# Nanobody substitutions against a UPF0102 protein

The target was SFBNYU_009020, a UPF0102 protein from an unclassified Candidatus Arthromitus; the sequence may cover only one domain. The site spanned exposed strands, a neighboring helix and nearby loops.

Target sequence: MTTKDIGNLGEILAVKVLLNKNFKIINKNFRSKRGEIDIICSKDNVISFVEVKSICMFKNNFILEPREQINNRKIFKIRNTANYFLTINNLNNIFYKFDLMEIKFWGNKKYSYNYIENIF

Starting nanobody: QVQLVESGGGLVQAGGSLRLSCAASGSTFSAVLPGWYRQAPGKQRELVATIYLNGDTEYADSVKGRFTISRDNAKNTVYLQMNSLKPEDTAVYYCRHLYYLGGSLDLYWGQGTQVTVSS

Numbering is sequential along each chain, with no antibody scheme. All structures and changes in binding here were computed, not measured.

Initially, the nanobody's CDR2 lay against target N27, F30 and the Y84–N90 stretch, while CDR3 reached target K24–I26, N45, I47, L91 and I94. Substitutions always refer to the nanobody, and each trial was compared with the template, the best design up to that point.

## 1. L53V/D56E

L53V/D56E was disfavored by the calculation. In CDR2, L53 had rested against target N89 and N90, and D56 had hydrogen-bonded to target Y84. Valine shortens one side chain and glutamate lengthens the other, but the variant could not be placed reliably, so the cause stayed unclear.

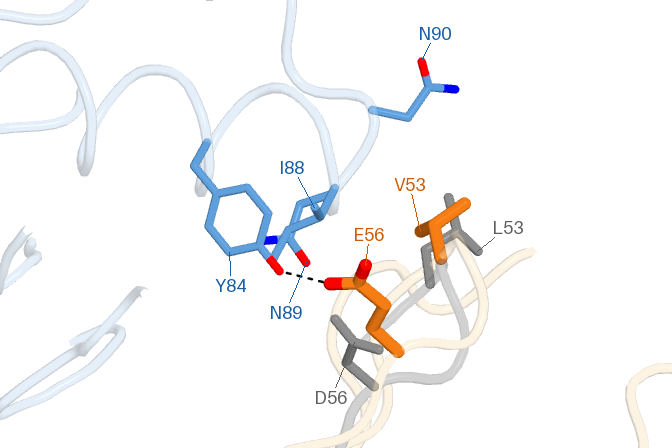
L53V/D56E near target Y84, I88, N89 and N90, with old side chains gray, new ones orange and target residues blue. These views use one predicted model apiece and draw its polar contacts as dashes; the discussion ignores those that don't recur across predictions.

## 2. Y52R/L53D

Y52R/L53D was predicted to bind much more weakly. Y52 had hydrogen-bonded to target N27 and leaned on F30 and I88. No dependable pose emerged, perhaps because charged side chains suited this partly hydrophobic surface poorly.

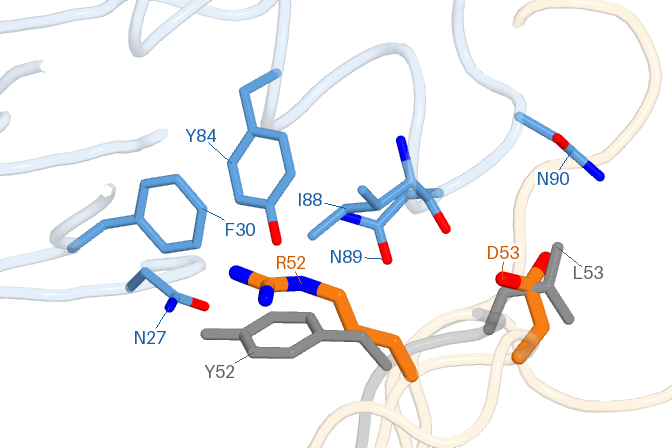
Y52R/L53D overlaid on the template's pose, near target N27, F30, I88 and N89.

## 3. Y52I/S104T

Y52I/S104T badly underperformed in silico, leaving the binding mode uncertain. S104 in CDR3 had only grazed target N45, making Y52I the likelier cause. Isoleucine is hydrophobic but lacks the ring's reach and flat face.

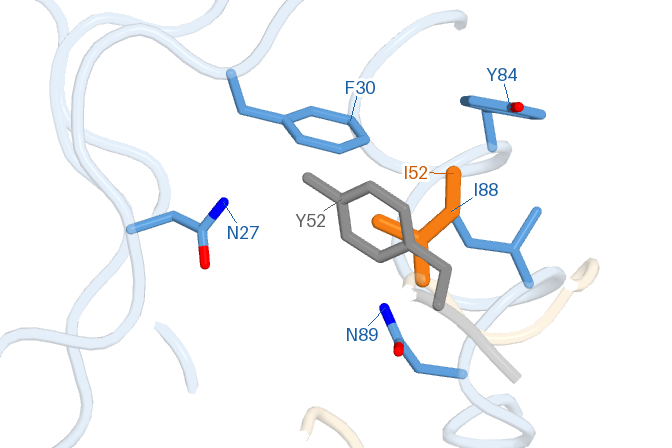
Y52I overlaid on the template's pose, near target N27, F30 and I88.

## 4. L53G/E58Q

With L53G/E58Q, the modelled interaction got much stronger, and this became the template. G53 traded leucine's contacts with target N89 and N90 for a hydrogen bond from its own backbone to N89. E58 had hardly met the target, whereas Q58 bonded to the backbone of target K28 and N29. Nanobody N54 also gained a hydrogen bond to target Y84, and Y100 one to the backbone of target N93.

Glycine may have let the loop settle closer, and glutamine can donate hydrogen bonds to carbonyls, as glutamate cannot. Their separate contributions were unknown.

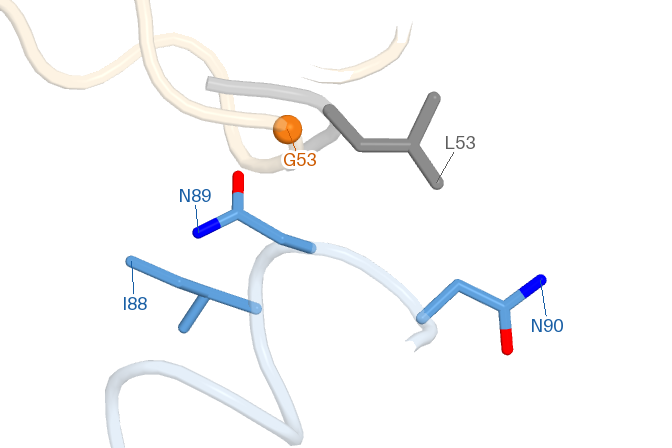
L53G beside target I88, N89 and N90.

## 5. G53L/Y100N

G53L/Y100N was expected to hurt. Leucine touched target N89 but lacked glycine's backbone bond to it. In CDR3, N100 kept contact with target L91 and hydrogen-bonded to N93 and the N90 backbone, yet lost tyrosine's contact with I94. The new polar contacts apparently did not cover these losses.

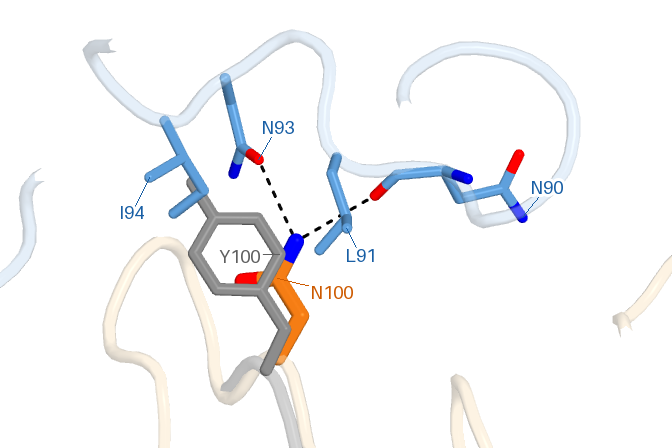
Y100N among target N90, L91, N93 and I94.

## 6. N54V/L107F

The calculation strongly disfavored N54V/L107F. N54 had hydrogen-bonded to target Y84 and met I88 through both packing and a backbone-to-backbone bond. V54 held no lasting contact, and neighboring G53 lost its bond to target N89. F107 kept leucine's contact with target K24 and added I26, so the damage probably lay in CDR2, where a branched nonpolar residue may have distorted the loop.

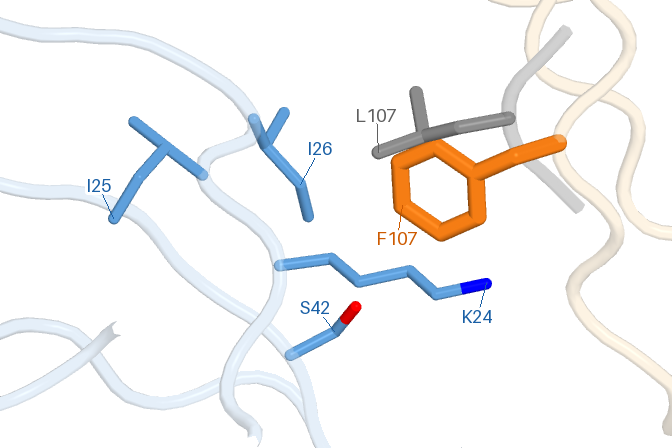
L107F near target K24, I25, I26 and S42.

## 7. G53L/L98I

G53L/L98I underperformed in silico. I98 sat against target I26, which L98 had only brushed. However, L53 again replaced the backbone bond to target N89 with side-chain contacts to N89 and N90, and Y100 lost its bond to the target N93 backbone. The extra packing seemed insufficient compensation.

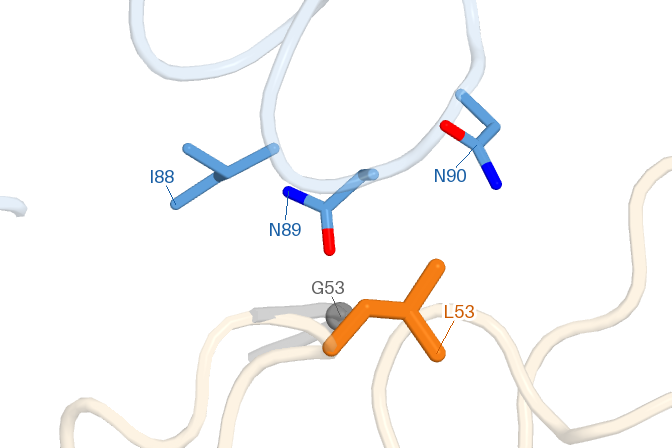
G53L next to target I88, N89 and N90.

## 8. G53L/Q58V

G53L/Q58V was predicted to bind more weakly. L53 returned to target N89 and N90 without the backbone bond. V58, having no amide, lost the bonds to the target K28 and N29 backbone and found no stable replacement. Nanobody N54 also let go of target Y84.

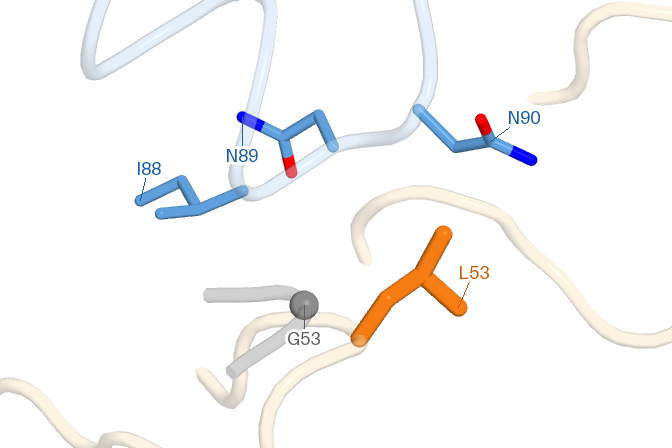
G53L alongside target I88, N89 and N90.

## 9. L105S/L107W

L105S/L107W was expected to hurt considerably, and no trustworthy complex was obtained. L105 had nestled against target I47 and I94, with its backbone bonded to N45, while L107 lay on target K24. Serine would remove hydrophobic bulk and tryptophan might crowd its surroundings; either could have been responsible.

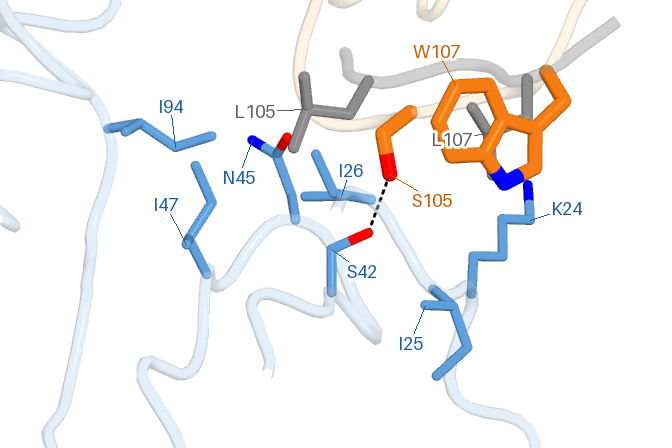
L105S/L107W near target K24, I26, N45, I47 and I94.

## 10. L33M/R96D

L33M/R96D left predicted binding about the same. In CDR1, M33 kept leucine's contact with target F85 and also reached I26 and N27. D96 gave up arginine's hydrogen bonds to the target I25 and I26 backbone, while framework Q44 gained contact with target I12. Gains may have offset losses, or the arginine bonds may have mattered little. The template stayed unchanged.

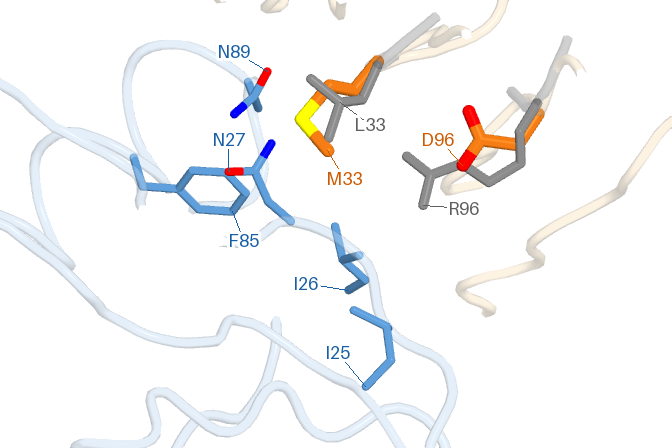
L33M/R96D near target I25, I26, N27 and F85.

## 11. L98I/L107I

L98I/L107I made no clear difference in silico and was not kept. I98 met target I26 more fully, and I107 preserved the contact with target K24. Both positions seemed to tolerate a similarly sized aliphatic residue, which pointed to G53L as the liability in trial 7.

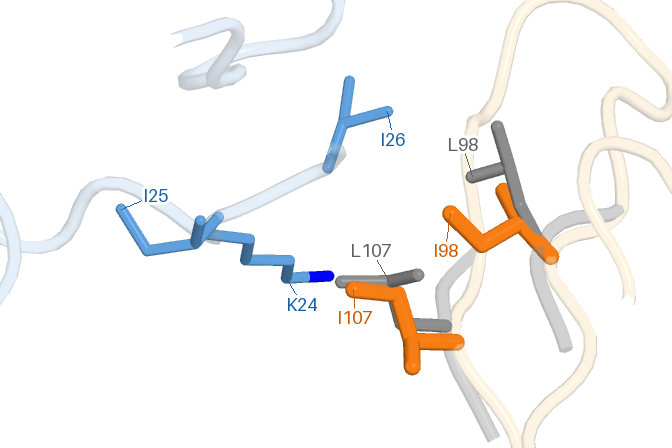
L98I/L107I beside target K24, I25 and I26.

## 12. G53L/Y100R

The modelled interaction got much weaker with G53L/Y100R. L53 touched target N89 without the backbone bond. R100 retained the bond to the target N93 backbone but lost tyrosine's contacts with L91 and I94, despite a new salt bridge elsewhere between nanobody D106 and target K24. As in trial 5, the ring's hydrophobic coverage looked valuable, although G53L confounded both comparisons.

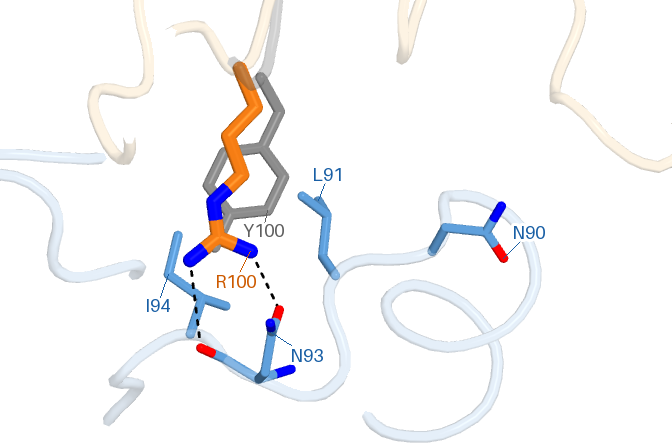
Y100R among target N90, L91, N93 and I94.

## 13. V32I/Y52V

V32I/Y52V was heavily disfavored by the calculation, and its placement was unresolved. V32 in CDR1 had touched target N89 and L91, where isoleucine adds a little bulk. Valine at 52 was the more drastic substitution, probably too short to span target F30 and I88.

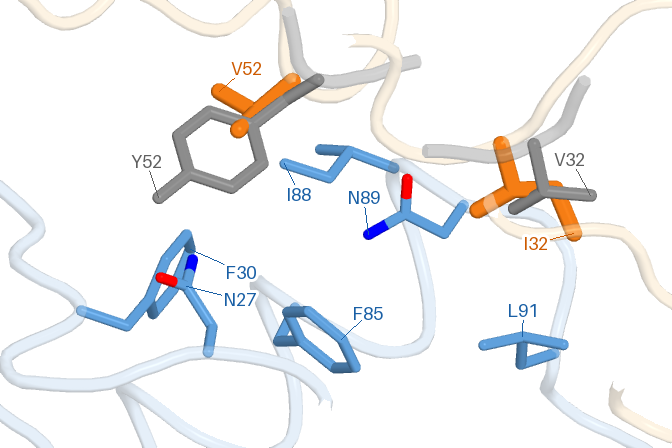
V32I/Y52V near target N27, F30, I88, N89 and L91.

## 14. Y52R/R96I

Y52R/R96I was predicted to bind far more weakly, again without a credible pose. It removed both the ring against target F30 and I88 and the side chain bonded to the target I25 and I26 backbone. Because trial 10 had tolerated losing those bonds, suspicion fell mainly on Y52R.

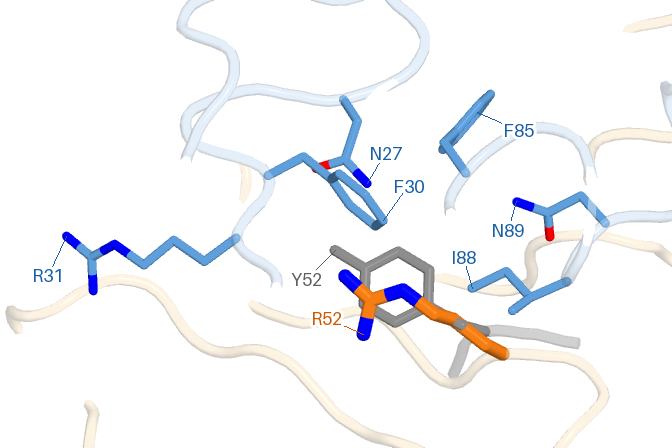
Y52R near target N27, F30, F85, I88 and N89.

## 15. V32T/Y52F

V32T/Y52F outperformed in silico and became the template. F52 gave up the hydrogen bond to target N27 but kept F30 and I88 and added F85 and N89. T32 retained target L91 while losing N89, and G53 gained a backbone-to-backbone bond with target I88. Without its hydroxyl, the ring may have seated better against the helix, though a contribution from V32T could not be excluded.

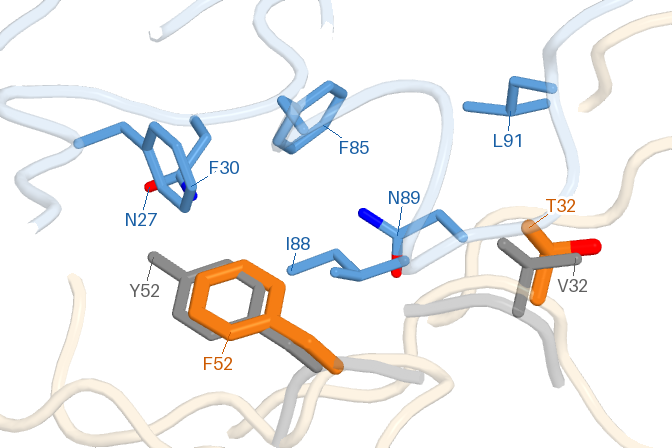
V32T/Y52F near target N27, F30, F85, I88, N89 and L91.

## 16. T32D/N54Y

T32D/N54Y was expected to hurt badly, and the model found no convincing arrangement. Aspartate would put a charge where T32 had touched hydrophobic target L91. Tyrosine would put a large ring where N54 had fitted closely against target Y84 and I88. Either was a plausible cause.

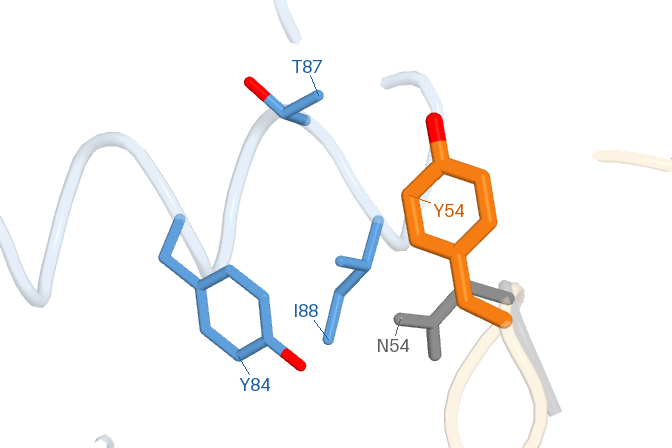
N54Y near target Y84, T87 and I88.

## 17. F52G/L107K

F52G/L107K fell far short of the template in silico and could not be positioned with confidence. Glycine removed the ring that had covered target F30, F85, I88 and N89. Lysine at 107 may also have been repelled by target K24, which leucine had contacted.

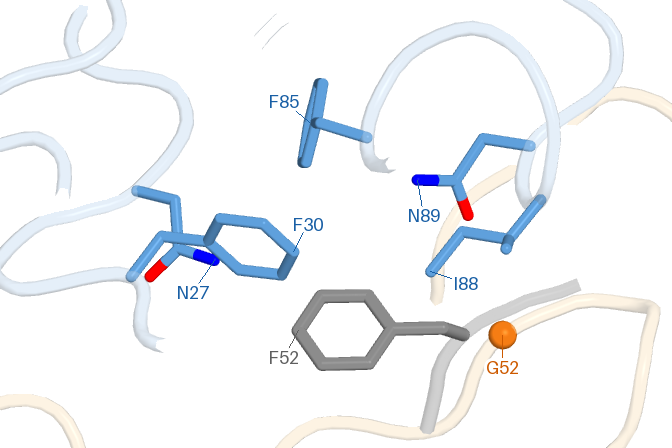
F52G overlaid on the template's pose, near target F30, F85, I88 and N89.

## The final design and what the target wants

The best design came from trial 15 and carried V32T/Y52F/L53G/E58Q. It had a confidently modelled interface and was predicted to bind much more tightly than the starting nanobody.

Final sequence: QVQLVESGGGLVQAGGSLRLSCAASGSTFSATLPGWYRQAPGKQRELVATIFGNGDTQYADSVKGRFTISRDNAKNTVYLQMNSLKPEDTAVYYCRHLYYLGGSLDLYWGQGTQVTVSS

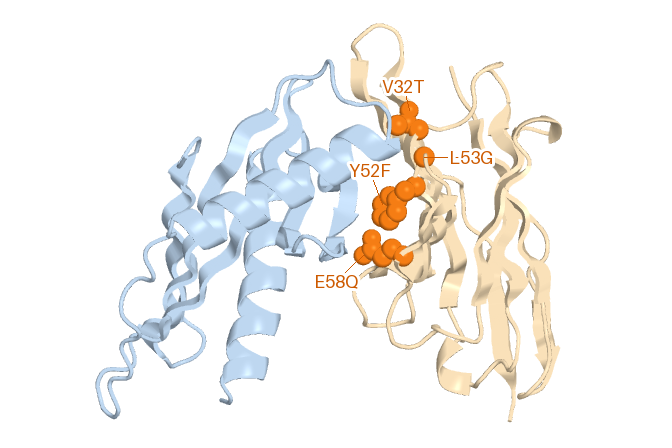
The final complex, with the target pale blue, the nanobody pale orange and side chains differing from the start as orange spheres.

Every trial paired substitutions, so preferences at single positions remain inferences. Above all, the predictions favored an aromatic ring at nanobody position 52, with phenylalanine in the best design covering target F30, F85 and I88. Next to it, they favored glycine at 53 and asparagine at 54 for close hydrogen bonding to target Y84, I88 and N89, and glutamine at 58 for the target K28–N29 backbone. Nanobody D56 also bonded to target Y84.

In CDR3, the predictions supported keeping Y100 over target L91 and I94, and L105 against target I47 and I94. Leucine or isoleucine served at 98 and 107, and a small uncharged residue at 32, while R96 appeared replaceable when paired with L33M.

The calculations argued against a nonaromatic residue at 52, leucine at 53, valine or tyrosine at 54, and polar replacements for the hydrophobic contacts at 100 and 105.